User: A methionine near two histidines marks the site where this nanobody is modelled on PCu(A)C, a copper chaperone from Thermaceae.

The target is: MRWTALLVLMGVALAQPLRLEQGWVRRVPGDVTAAYMVLYNPGDRPVRIVGASSPIASRVEFHQTTRGGHDHHADLSAMRRVAALVVPARGRLEVLPGGYHLMLYGLREKNPRPLQEGQRVAITLRLEGGGSVTFSLPVETR

The starting nanobody is: EVQLVESGGGLVQAGGSLRLSCVASGIILGLFLIAWYRQPPGNERDWVATIFKSIINYADSVKGRFTVSRDNAKNTLYLQMNSLEPEDTATYYCWDLDFDIWGQGTLVTVSS

How should I read the outcomes?

Expert: Every structure and shift in binding is computed, and none is measured. Numbering runs sequentially along each chain, without antibody conventions.

User: Binder Leu31 rests on target Ala78, and binder Phe52 on target Val32, Met79, Met103 and Tyr105. How does L31V/F52P rate?

Expert: Very harmful to binding, most likely. The pose shifts, Val31 only grazes target Met79, and Pro52 only grazes Tyr105. Lost hydrophobic coverage is a plausible cause, though the two changes can't be separated.

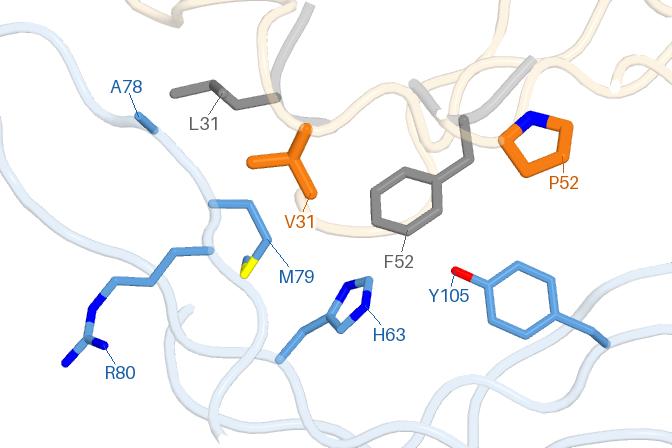
L31V/F52P near target Ala78, Met79 and Tyr105, with the old binder laid onto the new pose (old side chains gray, new orange, target blue). Each close-up shows one of several predicted models, with close polar atoms joined by dashes; a bond that most other predictions lack is treated as absent in the text.

User: Binder Ile28 touches target Leu76 and hydrogen-bonds to Ser77, backbone to backbone. With Phe52 on that same hydrophobic patch, does I28K/F52W strengthen or weaken binding?

Expert: It is predicted to weaken it. Trp52 adds target His63 and a hydrogen bond to Tyr105. Lys28 keeps the old contacts but sits near target Arg80, so repulsion may outweigh any gain.

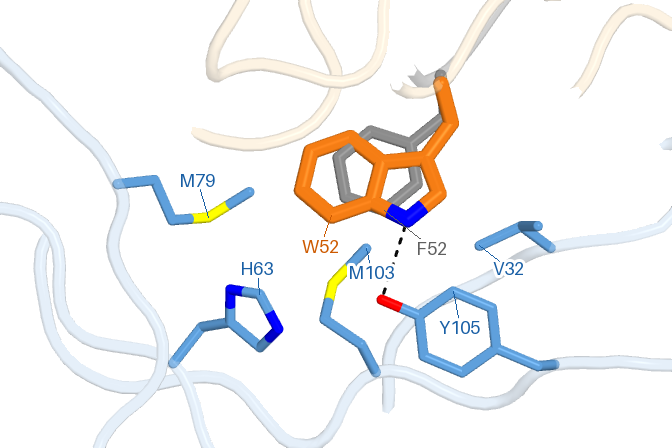
F52W with target Val32, His63, Met79, Met103 and Tyr105.

User: Binder Gly26 also pairs with the target's Ser77 backbone, while binder Phe99 lies against target Thr65, Ser77 and Gly98. If built, would G26D/F99L beat the starting design?

Expert: Probably not; it would fall far short. No reliable pose emerges, so there are no contacts to explain why.

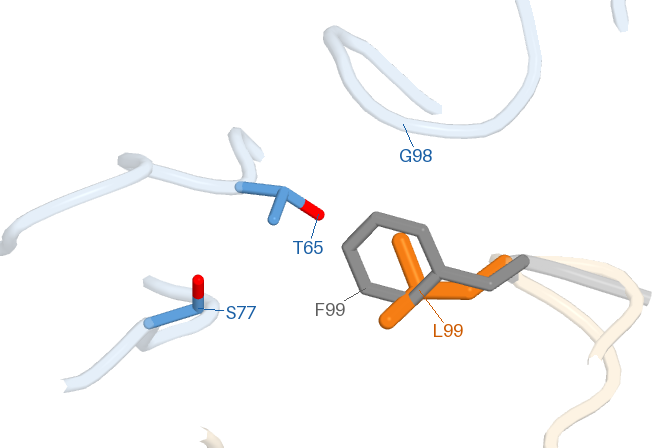
F99L with target Thr65, Ser77 and Gly98.

User: Binder Asp98, in CDR3, hydrogen-bonds to target Thr65, His101 and the Gly98 backbone. How would you rate D98N?

Expert: Beneficial, most likely, and it becomes the current lead. Asn98 keeps those partners and fits against His101, while binder Asp100 gains a salt bridge to target Arg26. A neutral amide may be easier to bury here than a charge.

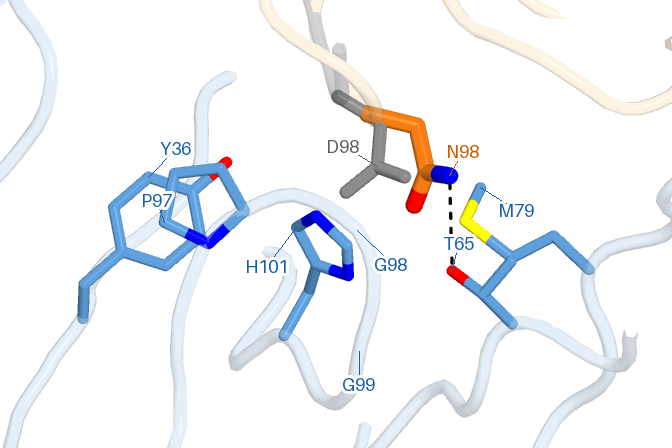
D98N with target Thr65, Gly98 and His101.

User: Does G26V, at the binder glycine bonded to target Ser77, strengthen or weaken binding?

Expert: It is predicted to weaken it greatly. Val26 loses the backbone bond and merely brushes target Asp75, Leu76 and Ser77. The pairing may need glycine's small size or backbone freedom.

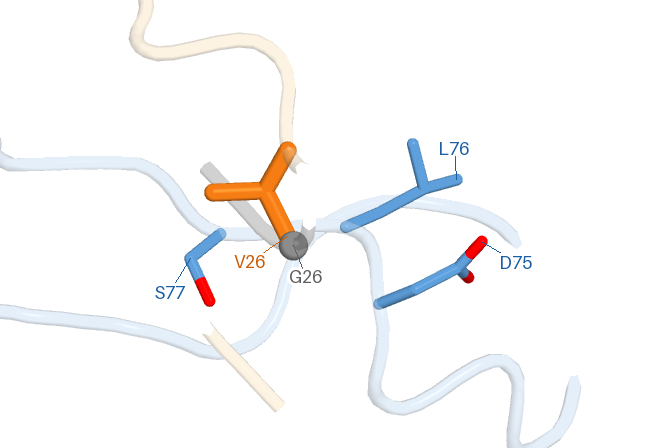
G26V with target Asp75, Leu76 and Ser77.

User: Binder Leu97 now leans on target Arg26 and Ala34. Would L97A beat the current lead?

Expert: Probably not, and by a wide margin. Ala97 makes backbone hydrogen bonds to target Arg26 and Tyr36 but loses the packing, and binder Asn98 stops packing against His101. Alanine seems too small to fill this space.

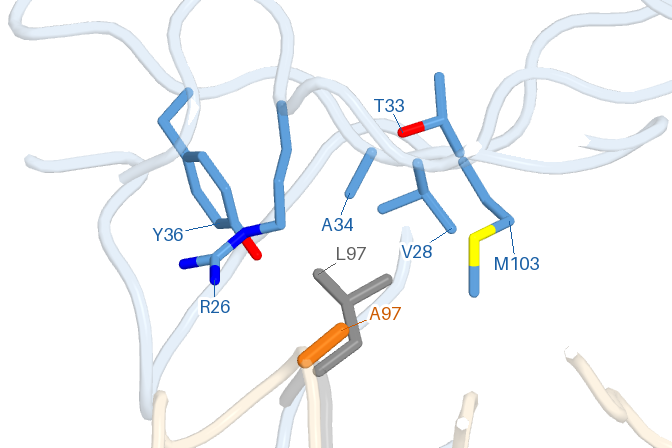
L97A with target Arg26, Ala34 and Tyr36.

User: Binder Ile55, in CDR2, covers target Val32 and Tyr105. With Leu97 still on Arg26 and Ala34, how does I55K/L97M rate?

Expert: Harmful, most likely. Met97 reaches further, adding target Val28, Thr33 and Met103, but Lys55 finds no lasting contact. Uncovering the hydrophobic patch may be the cost, though neither change is isolated.

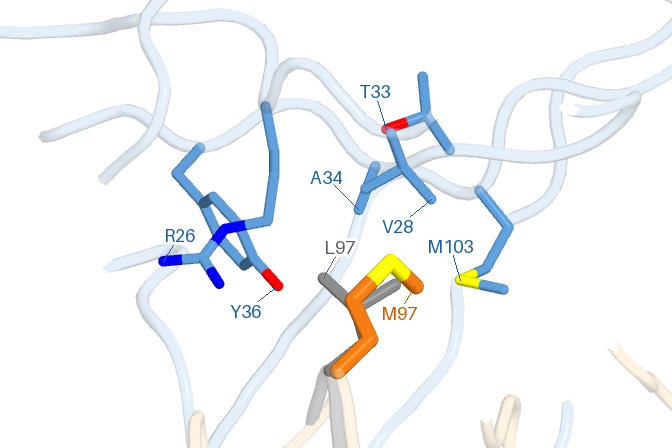
L97M with target Arg26, Val28, Thr33, Ala34 and Met103.

User: Binder Leu33 sits against target Val32. Does L33Q strengthen or weaken binding?

Expert: The prediction is much weaker binding. Gln33 still touches Val32 and hydrogen-bonds to its backbone, while binder Leu97 loses target Ala34. The new bond probably can't repay burying a polar group in greasy surroundings.

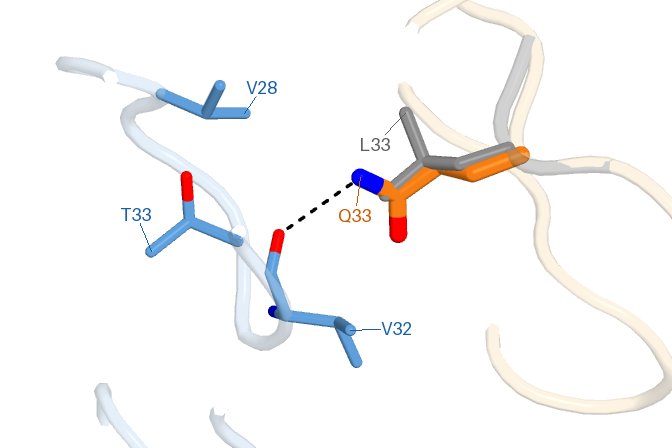
L33Q with target Val28, Val32 and Thr33.

User: Binder Asn57 lies on target Gly30 and Asp31, bonding to the latter's backbone, and binder Gly26 holds target Ser77. Would G26V/N57Q outdo the current lead?

Expert: Probably not; it would trail far behind, with no trustworthy pose. G26V is very damaging alone, so this says little about Gln57.

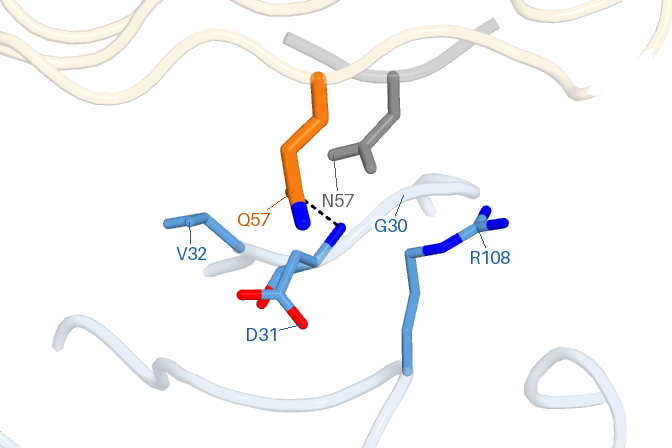
N57Q with target Gly30, Asp31 and Arg108.

User: Binder Phe99 now contacts target Thr65, Arg67, Ser77 and Gly98. How does F99L rate alone?

Expert: Beneficial, most likely, and it joins D98N in the current lead. Leu99 only skims target Thr65 and Gly98, and binder Asn98 loses hydrogen bonds to Thr65 and His101. However, binder Phe32 regains target Thr65, and Leu97 bonds to Arg26 again while trading Ala34 for Val28. A smaller side chain may let its neighbours settle. This also points to G26D as the problem in the earlier pair.

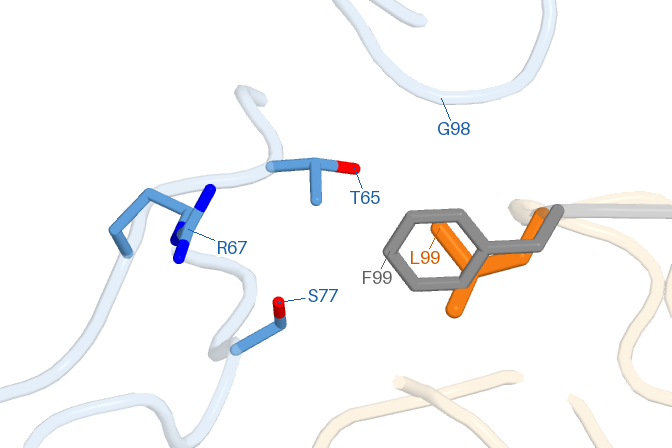
F99L with target Thr65, Arg67, Ser77 and Gly98.

User: In CDR1, Ile27 brushes target Leu76 and Ser77, and the binder's Gly30 has no stable contact. Does I27F/G30S strengthen or weaken binding?

Expert: It is predicted to strengthen it, and both changes enter the current lead. Phe27 settles against target Ser77, while Ser30 makes no regular contact. The ring may help, but serine could also be shaping the loop.

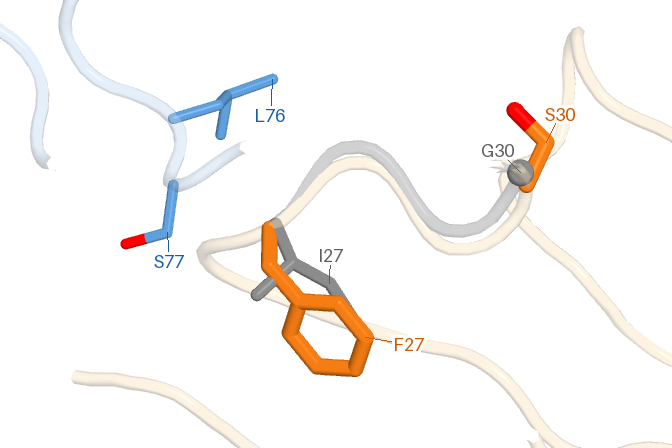
I27F/G30S with target Leu76 and Ser77.

User: Binder Ile28 still touches target Leu76 and pairs with Ser77. Would I28L beat the current lead?

Expert: Probably not; they'd be even, so isoleucine stays. Leu28 makes the same contacts, suggesting that either hydrophobic shape serves.

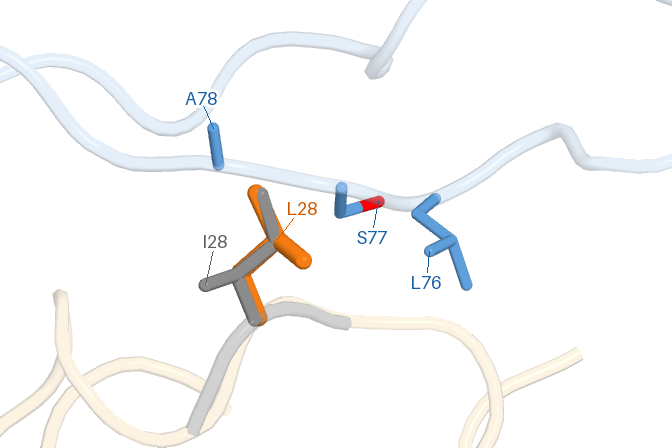
I28L with target Leu76, Ser77 and Ala78.

User: Binder Tyr58 makes a backbone hydrogen bond to target Arg108, and Leu97 holds target Arg26 and Val28. How does Y58F/L97F rate?

Expert: Harmful, most likely. Phe58 loses that bond. Phe97 adds target Thr33 and Ala34, but binder Asp100 stops packing against Arg26. Either the lost bond or crowding by the ring could be responsible.

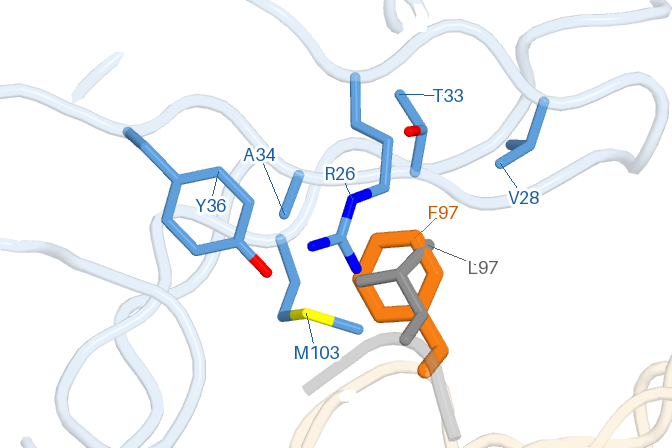
L97F with target Arg26, Val28, Thr33 and Ala34.

User: Binder Asn98 now nestles against target Met79 and His101 and pairs with the Gly98 backbone. Does N98L strengthen or weaken binding?

Expert: It is predicted to weaken it. Leu98 keeps those contacts and adds target Met103, but binder Phe52 loses target Met79, and Trp95 loses Val28. Leucine may nudge its neighbours out of place.

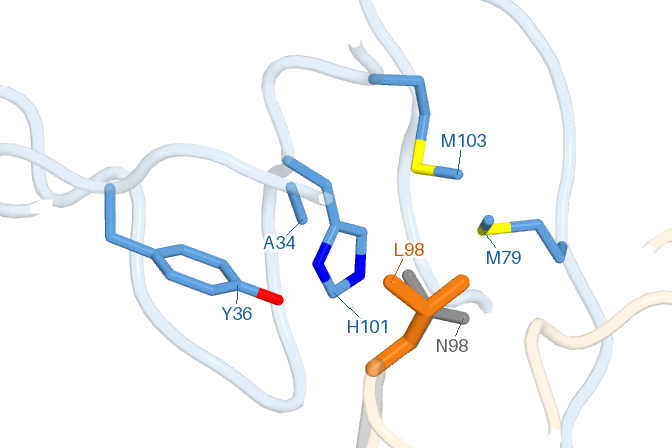
N98L with target Met79, His101 and Met103.

User: Binder Thr50 just grazes target Val28. Would T50A beat the current lead?

Expert: Probably not; they'd be about level, so threonine stays. Ala50 makes no lasting contact, and binder Phe52 loses target Val32, apparently at little cost.

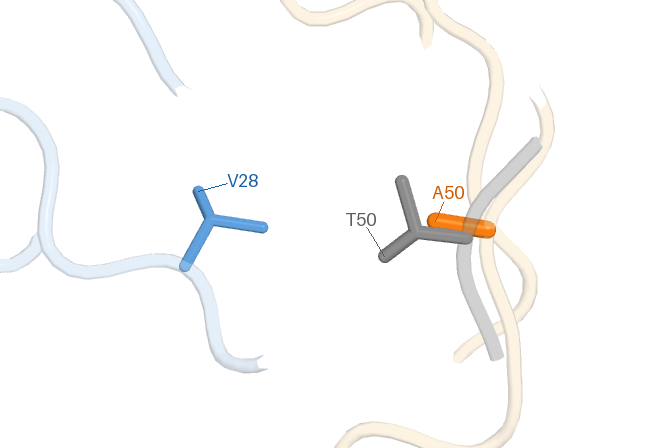
T50A with target Val28.

User: Which design comes out best, and what does this target want?

Expert: I27F/G30S/D98N/F99L has a confidently modelled interface and is predicted to bind far better than the start.

Its sequence is: EVQLVESGGGLVQAGGSLRLSCVASGFILSLFLIAWYRQPPGNERDWVATIFKSIINYADSVKGRFTVSRDNAKNTLYLQMNSLEPEDTATYYCWDLNLDIWGQGTLVTVSS

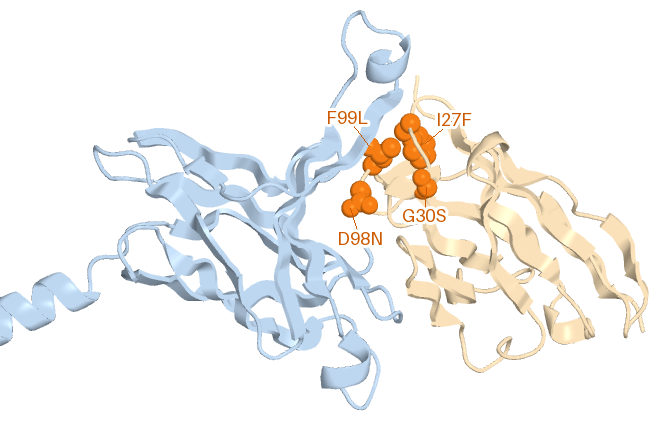
The whole final complex, target pale blue and binder pale orange, with side chains that differ from the start as orange spheres.

The predictions favor backbone pairing with target Ser77 through binder Gly26 and a hydrophobic residue at 28, alongside Phe27 and Ser30, which are only assessed together. Binder Leu31, Phe32, Leu33, Phe52 and Ile55 supply hydrophobic cover from target Ala78 and Met79 across to Val32, Met103 and Tyr105.

In CDR3, they favor leucine at 97 against target Arg26 and Val28, a neutral amide at 98 beside His101, and leucine over phenylalanine at 99, with binder Asp100 forming a salt bridge to Arg26.

They disfavor a side chain at binder position 26, glutamine at 33, alanine at 97 and leucine at 98. Lysine at 28 or 55 and proline at 52 are suspect too, though seen only in pairs. Extra contacts alone are a poor guide: here the predictions seem to reward side chains that suit their surroundings and leave their neighbours room.